Design review of an antibody Fv against a PadR-family regulator

This site mixes opposite charges with nonpolar surface. Its strands place glutamates close to arginines, while its helices combine leucines with basic side chains, so a binder that reaches for one partner must also accommodate its neighbours. The target is a bacterial transcription regulator containing a PadR N-terminal domain.

Target sequence: MTQRHGFIGEFEQMVLLAVLQLGTAAYGPDISDELEQKANRRVSRGALYSSLDRLKHKGFLRWEIEGATSERGGHPKRRFEVTPAGLKALRAAHQALANLTAGLEEVLG

Starting Fv: VH: EVQLQQSGAELVKPGASVKLSCTASGFDLTETWIHWVKQRPEKGLEWIGRILPILGIIKYDPKFQDKATITADTSSNTAYLQLSSLTSEDTAVYYCAGQYFDRLAYWGQGTTLTVSS VL: DIQMTQSPASLSASVGETVTITCRASGNIRNFLAWYQQKQGKSPQLLVYNAASLADGVPSRFSGSGSGTQYSLKINSLQPEDFGSYYCQHTLYAPWTFGGGTKLEIK

Predicted complex (target, then binder):
Amino acid sequence: MTQRHGFIGEFEQMVLLAVLQLGTAAYGPDISDELEQKANRRVSRGALYSSLDRLKHKGFLRWEIEGATSERGGHPKRRFEVTPAGLKALRAAHQALANLTAGLEEVLG
Amino acid sequence: EVQLQQSGAELVKPGASVKLSCTASGFDLTETWIHWVKQRPEKGLEWIGRILPILGIIKYDPKFQDKATITADTSSNTAYLQLSSLTSEDTAVYYCAGQYFDRLAYWGQGTTLTVSS
Amino acid sequence: DIQMTQSPASLSASVGETVTITCRASGNIRNFLAWYQQKQGKSPQLLVYNAASLADGVPSRFSGSGSGTQYSLKINSLQPEDFGSYYCQHTLYAPWTFGGGTKLEIK
């Protein structure tokens, strides 16, 4: 017997947060830089894209292809966005952590 | 068919409050950022703020923060813009618009508000 | 907050002409710029997003370009239905401010 509650793992939460921090500018390389700069997490390209694909499969992310044009140049790239379902799951995880850490300020800071 | 239907024109007195509505059909408003935009007569567009109804997350342009209150009712698929302490400066057309990624892809027809003694 | 300066404020042109409208941001908006068309008495409609991508159903005579703080909307071979007002908007972060608009009129 199993019960699913919209679980997202620690790294998945960090990926979703990185996408949110980047706003409308969430491309793969930028997500990687955000994780390194804000969370001190160096992540291989393969591991990052595997997590992005898993989050999309769970319905917590979506993406669109943003292509090069004659006016702009460059290569097509994926732009990521946290879905409303992903936001809901992330808020639940954040609240659960807040509840478990309440009153522990002396130990945790 | 995706549509945003706004409430009808309003004529109100200075100092009053008004609540404008924006009802979605053909999509779930609760899972969409809904923006509000002001356009005074023969003036340009001004961004007021936005709401993500499923989570109640709201952002305002600071210049509207004490004037506007954005809410939503998920059961009726409707977003609201409430304007308080009305003055002649609030006379305008007010649009709601639905966000898709980095743009306002869906627009309501606008509601004309006239503030007159 | 980012301010958007749009020029010209008004423009007269004939059917068949090519016109360009420009928009300058007070800071780098990384191509997060949209263009809207508003015909008299109607709501705005999306034309271009992400600086250069055309919205569905928009004729190819419209094109967007630019980067950094400088962006343009070009309309080739103007048609009668193209007259109206045009607005740029940055969409990098809230507030999603608009340019002042350009009224395009028949000469």

All structures here are models, and the effects on binding are estimates that no experiment has tested. Binder residues carry a VH or VL label, and unlabelled residues belong to the target. Numbering is sequential along each chain and follows no antibody scheme. Each variant is made from, and compared with, the best design so far, called the incumbent.

1. Changing VH Thr30 to Glu increases predicted affinity. The threonine, in CDR-H1, has no stable contact with the target, whereas the glutamate forms a salt bridge with Arg91. Its extra length and negative charge probably suit this basic helical residue. The variant becomes the incumbent.

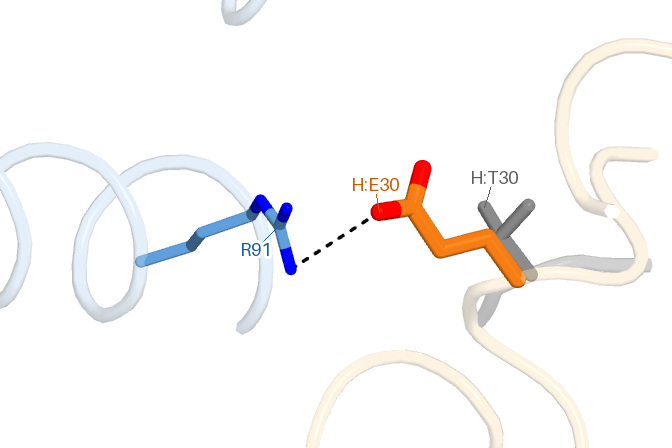
VH Thr30 to Glu beside target Arg91, with the old side chain in gray overlaid on the new pose, the new one in orange and the target in blue. Here and below, any dashes link polar atoms that lie close in one sampled model; the text goes by what most predictions agree on, which may be fewer bonds.

2. With VH Phe101 to Asn, the Fv is expected to be a much weaker binder. The CDR-H3 phenylalanine lies against Arg62, Trp63, Glu64 and Glu81 and makes a backbone hydrogen bond to Glu81. The variant cannot be placed reliably on the target, so lost packing is only a possible cause. The phenylalanine stays.

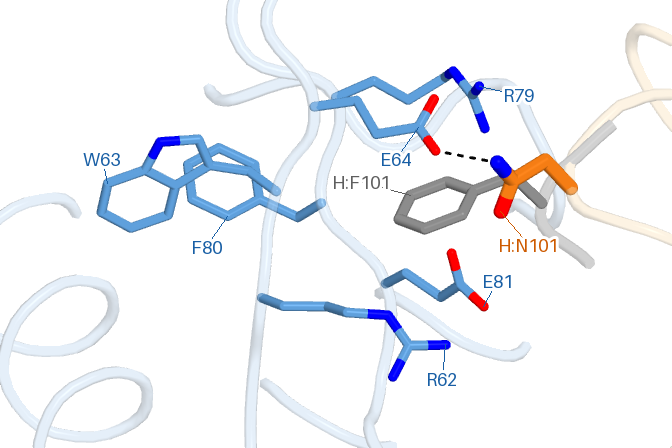
VH Phe101 to Asn among target Arg62, Trp63, Glu64 and Glu81.

3. VL Thr91 to Ser leaves predicted affinity about the same. In CDR-L3, a backbone hydrogen bond to Thr24 gives way to a glancing contact, apparently at little cost. The incumbent stands.

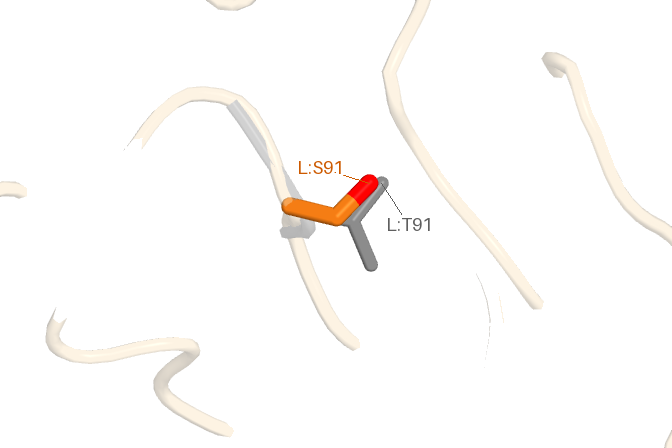
VL Thr91 to Ser in overlay, with no target residue near enough to draw.

4. Together, VH Asp102 to Phe and VL Tyr49 to Arg are predicted to diminish binding severely. In the incumbent, the CDR-H3 aspartate rests against Thr24 and forms a salt bridge with Arg79, while the framework tyrosine only grazes Glu64. No dependable model of the new complex emerges. A bulky ring or added positive charge near Arg79 could be responsible, but the changes cannot be separated and both are dropped.

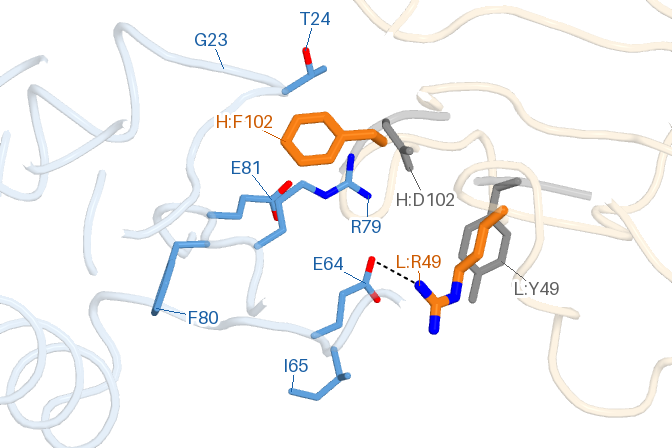
VH Asp102 to Phe and VL Tyr49 to Arg near target Thr24, Glu64 and Arg79.

5. VH Phe101 to Ser is predicted to have little effect on binding. Serine trades the ring's broad packing for hydrogen bonds to Arg79 and Glu81. Elsewhere, VL Arg30 gains a salt bridge with target Asp30, and VH Asp102 no longer sits near the like-charged Glu64. These adjustments may offset the lost packing, so removing the ring does not by itself explain variant 2. The change is not adopted.

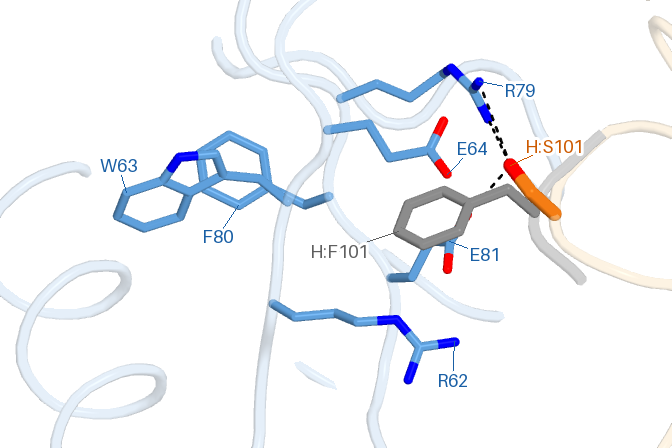
VH Phe101 to Ser with target Arg62, Trp63, Arg79 and Glu81.

6. Pairing VL Phe32 to Leu with VL Asn50 to Asp is predicted to boost binding. The CDR-L1 leucine keeps contact with Thr24 and Ala25 but gives up Tyr27. In CDR-L2, the aspartate exchanges a hydrogen bond to Glu66 for a salt bridge with Arg79, although it lies near the acidic Glu64 and Glu66. VL Arg30 also pairs with target Asp30 while approaching the like-charged Lys77. The new attractions may outweigh the repulsions, but neither change can take sole credit. Both are carried forward.

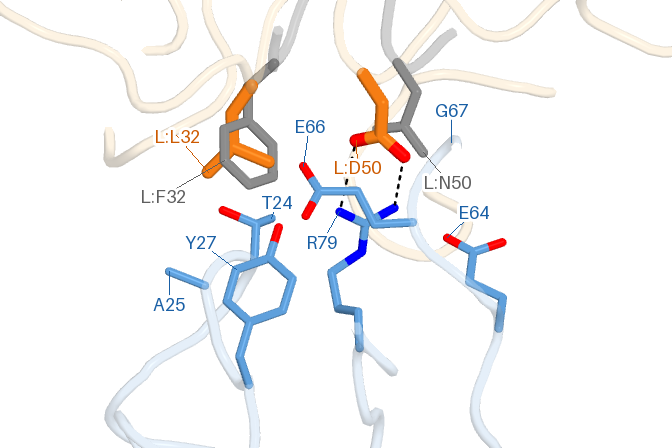
VL Phe32 to Leu and VL Asn50 to Asp with target Thr24, Ala25, Tyr27, Glu66 and Arg79.

7. Predicted affinity decreases sharply on changing VH Phe101 to Ile. Isoleucine retains only the packing against Glu64, and the backbone hydrogen bond to Glu81 disappears. VH Glu31 and VH Ile54 also lose their contacts with Lys88. The branched side chain seems to supply neither the ring's flat surface nor serine's hydrogen bonds, and it is rejected.

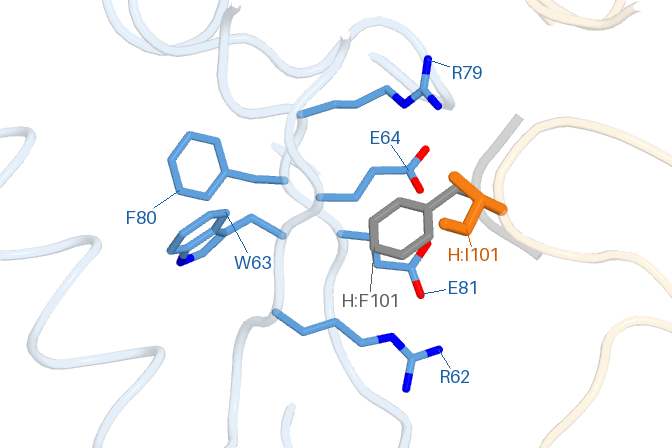
VH Phe101 to Ile beside target Arg62, Trp63, Glu64 and Glu81.

8. A variant carrying VH Arg103 to Pro and VL Leu32 to Phe is expected to be a far weaker binder. Proline removes the CDR-H3 side chain that pairs with Glu64 and may distort the loop, while phenylalanine reverses the earlier change beside Thr24 and Ala25. The bound arrangement is too uncertain to show which matters more. Neither is kept.

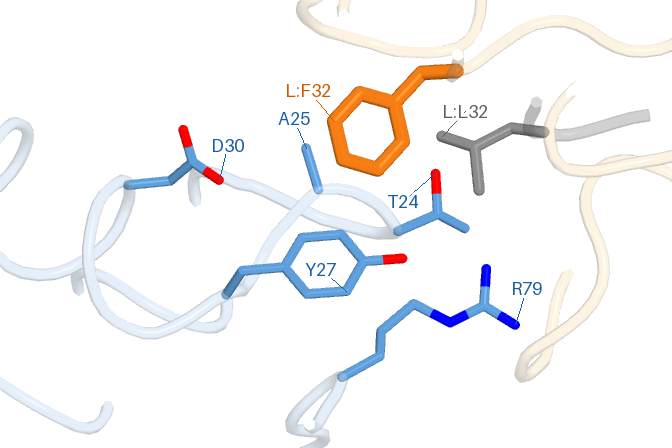
VL Leu32 to Phe near target Thr24, Ala25 and Tyr27.

9. VH Leu55 to Phe greatly increases predicted affinity. The CDR-H2 leucine only brushes Leu20 and Leu87, whereas phenylalanine settles against both and reaches Leu90 and Arg91. The larger ring probably covers a hydrophobic patch that leucine leaves open. VH Glu31 also gains contact with Leu87, while VH Phe101 loses contact with Arg79. This is the new incumbent.

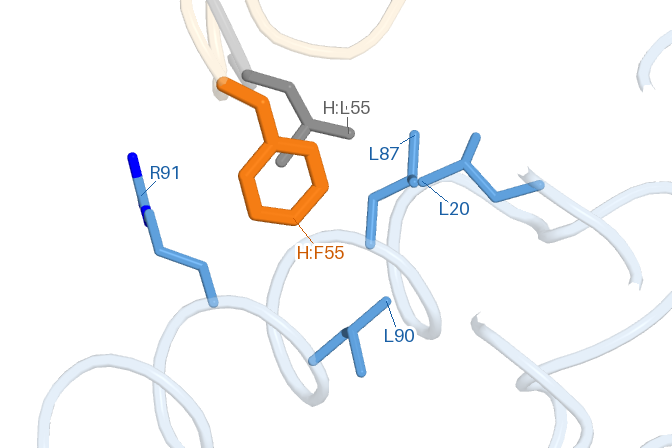
VH Leu55 to Phe with target Leu20, Leu87, Leu90 and Arg91.

10. Combining VH Glu30 to Asn, VH Asp102 to Ser and VL Asp50 to Asn is predicted to diminish binding greatly. The salt bridge to Arg91 goes, as do those to Arg79. VL Asn50 hydrogen-bonds to Glu64 and Arg79, and VH Ser102 still touches Thr24, but these neutral contacts apparently cannot make up for the combined loss of charge pairing. The incumbent keeps its acids.

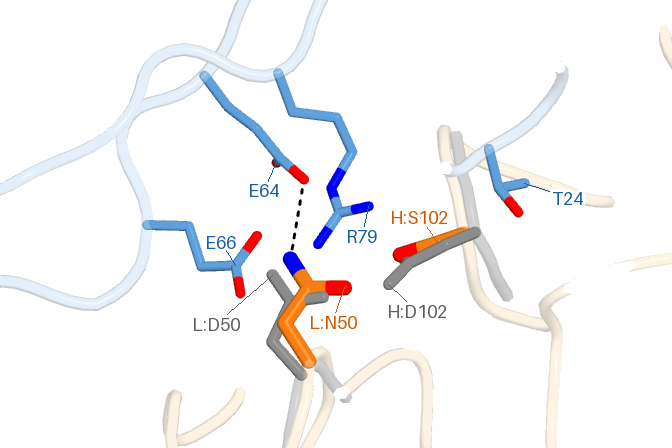
VL Asp50 to Asn and VH Asp102 to Ser near target Thr24, Glu64, Glu66 and Arg79.

11. After VH Trp33 to Thr, predicted affinity is essentially unchanged. Neither residue at this CDR-H1 position engages the target consistently, which fits the result, although VH Phe101 picks up contact with Phe80. The tryptophan remains.

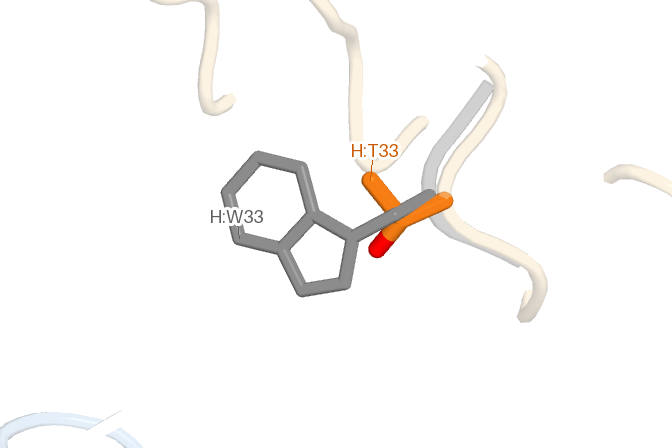
VH Trp33 to Thr, with no target residue close enough to show.

12. VH Asp28 to Glu, VH Glu31 to Val and VL Tyr93 to Arg give what is expected to be a stronger binder. In CDR-H1, the longer VH Glu28 forms a salt bridge with Lys88, which the aspartate scarcely reaches. VH Val31 gives up the glutamate's bridge to that lysine but still lies against Pro84, Leu87 and Lys88, and VH Leu52 gains contact with Leu87. VL position 93 has no lasting contact before or after. Dividing charge pairing and packing between separate residues may help, though no change is isolated. All three enter the incumbent.

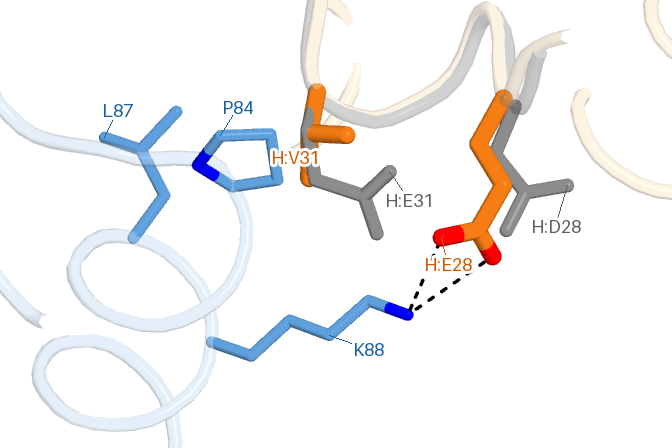
VH Glu31 to Val and VH Asp28 to Glu beside target Pro84, Leu87 and Lys88.

13. VL Arg30 to Lys with VL Asp50 to Asn makes little difference to predicted binding. The salt bridges to target Asp30 and Arg79 are lost, as is the contact of VH Leu52 with Leu87. However, the like-charge approaches to Lys77, Glu64 and Glu66 also vanish, so the effects may cancel. The incumbent holds.

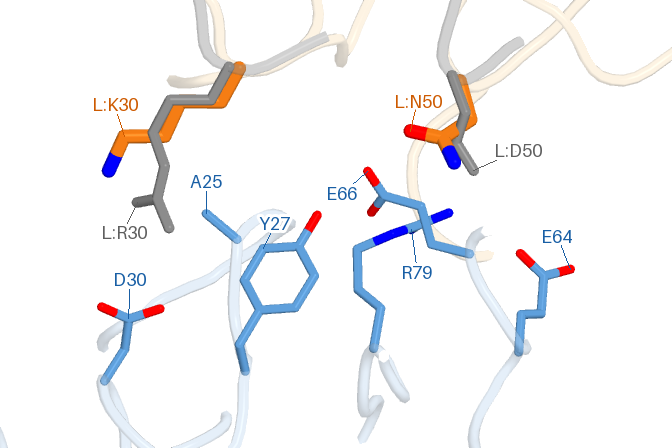
VL Arg30 to Lys and VL Asp50 to Asn with target Tyr27, Asp30, Glu66 and Arg79.

14. On its own, VH Asp102 to Ser leaves predicted affinity roughly level. Serine stays against Thr24, replaces the Arg79 salt bridge with a hydrogen bond and removes a negative charge near Glu64. This looks like an even trade, suggesting that the change alone does not explain variant 10. The aspartate is retained.

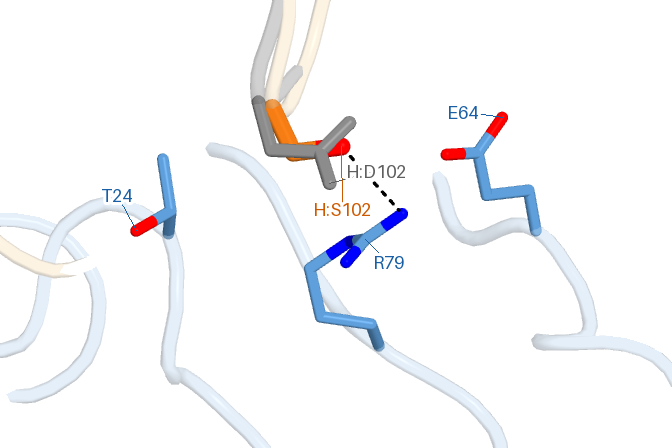
VH Asp102 to Ser among target Thr24, Glu64 and Arg79.

15. With VH Val31 to Met, VH Phe101 to Gln and VL Leu32 to Met, predicted affinity decreases steeply. Both methionines preserve the existing contacts, and VL Met32 adds Tyr27. Glutamine hydrogen-bonds to Glu81 but no longer covers Arg62 or Trp63. Packing is also lost between VH Leu52 and Leu87 and between VL Asp50 and Glu66. The glutamine is a plausible but unproven cause, and all three changes are discarded.

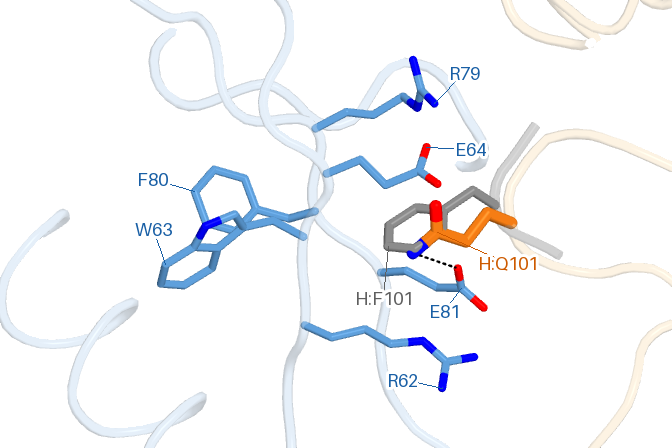
VH Phe101 to Gln near target Arg62, Trp63, Glu64 and Glu81.

16. With only VL Asp50 to Asn, the Fv is expected to bind about as well as the incumbent. The amide hydrogen-bonds to both Glu66 and Arg79, giving up a salt bridge while escaping repulsion from the glutamates. Charge therefore seems optional here, which cautions against crediting variant 6 to the aspartate. The change is not carried forward.

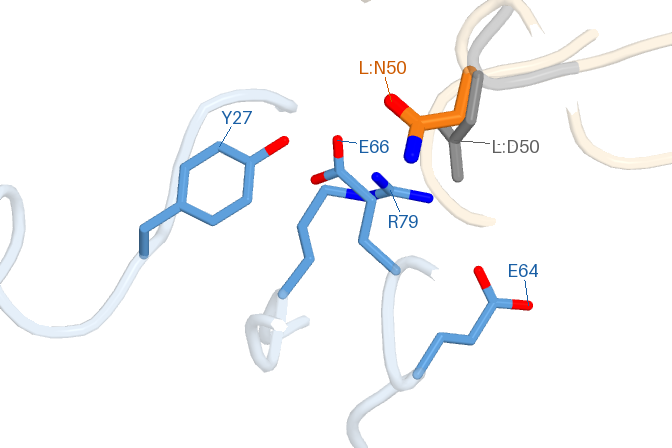
VL Asp50 to Asn with target Tyr27, Glu64, Glu66 and Arg79.

17. VL Arg30 to Ser, VL Thr91 to Ser and VL Leu92 to Ile together leave predicted binding much as it is. VL Ser30 loses both the attraction to target Asp30 and the repulsion from Lys77, which may balance. VL Ser91 keeps its backbone hydrogen bond to Thr24 this time, while VL Ile92 slips from such a bond to marginal contact. None of the changes is adopted.

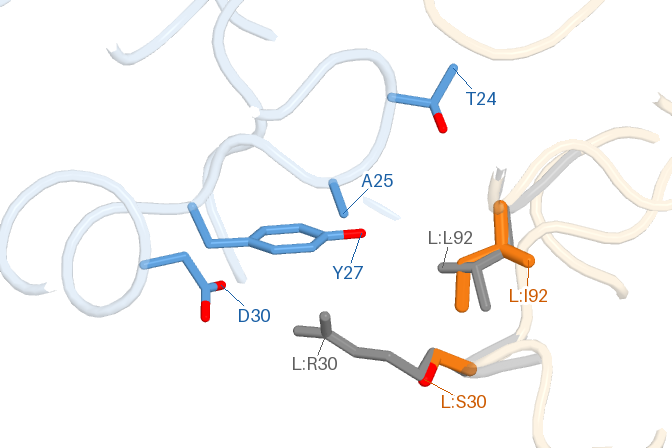
VL Arg30 to Ser and VL Leu92 to Ile near target Thr24, Ala25, Tyr27 and Asp30.

18. For VH Phe55 to Tyr, predicted affinity holds about steady. Tyrosine remains against Leu87 and Arg91 and adds a hydrogen bond to the Leu87 backbone, perhaps compensating for lost contact with Leu20 and Leu90. The phenylalanine stays.

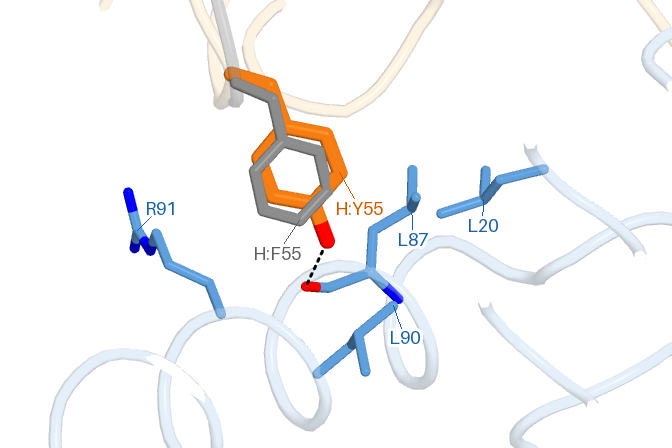
VH Phe55 to Tyr beside target Leu20, Leu87, Leu90 and Arg91.

The best design overall is variant 12, which is expected to be a far stronger binder than the starting Fv. In VH it carries Asp28 to Glu, Thr30 to Glu, Glu31 to Val and Leu55 to Phe. In VL it carries Phe32 to Leu, Asn50 to Asp and Tyr93 to Arg.

Final Fv: VH: EVQLQQSGAELVKPGASVKLSCTASGFELEVTWIHWVKQRPEKGLEWIGRILPIFGIIKYDPKFQDKATITADTSSNTAYLQLSSLTSEDTAVYYCAGQYFDRLAYWGQGTTLTVSS VL: DIQMTQSPASLSASVGETVTITCRASGNIRNLLAWYQQKQGKSPQLLVYDAASLADGVPSRFSGSGSGTQYSLKINSLQPEDFGSYYCQHTLRAPWTFGGGTKLEIK

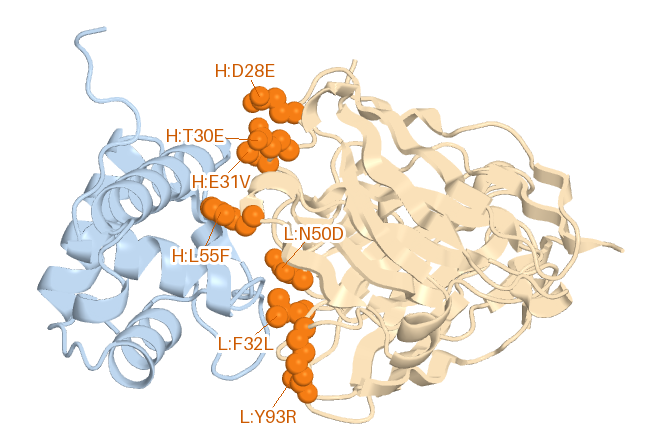
The whole final complex, with the target pale blue, the binder pale orange and side chains that differ from the start as orange spheres.

On the target's helices, the predictions favor hydrophobic packing bordered by acids. The clearest preferences are an aromatic ring at VH 55, over the leucine patch around Leu87, and a glutamate at VH 30 to pair with Arg91. VH Val31, VH Leu52 and VH Ile54 extend the packing, and VH Glu28 pairs with Lys88, though their individual contributions are untested.

On the strands, the predictions favor keeping VH Phe101, with serine the only comparable replacement among those tried. VH Arg103 supplies a partner for Glu64. Arg79 sits among glutamates and accepts either an acid or a neutral hydrogen-bonding partner at VH 102 or VL 50, when these are changed singly. The loop around Thr24 is held by packing from VL Leu32 and VL Trp96 and by backbone hydrogen bonds with VL 91 and VL 92.

The predictions argue against Asn or Ile at VH 101 and against neutralizing VH 30, VH 102 and VL 50 together. VH Gln101, VH Phe102, VH Pro103 and VL Arg49 also warrant caution, although each appears only alongside other changes.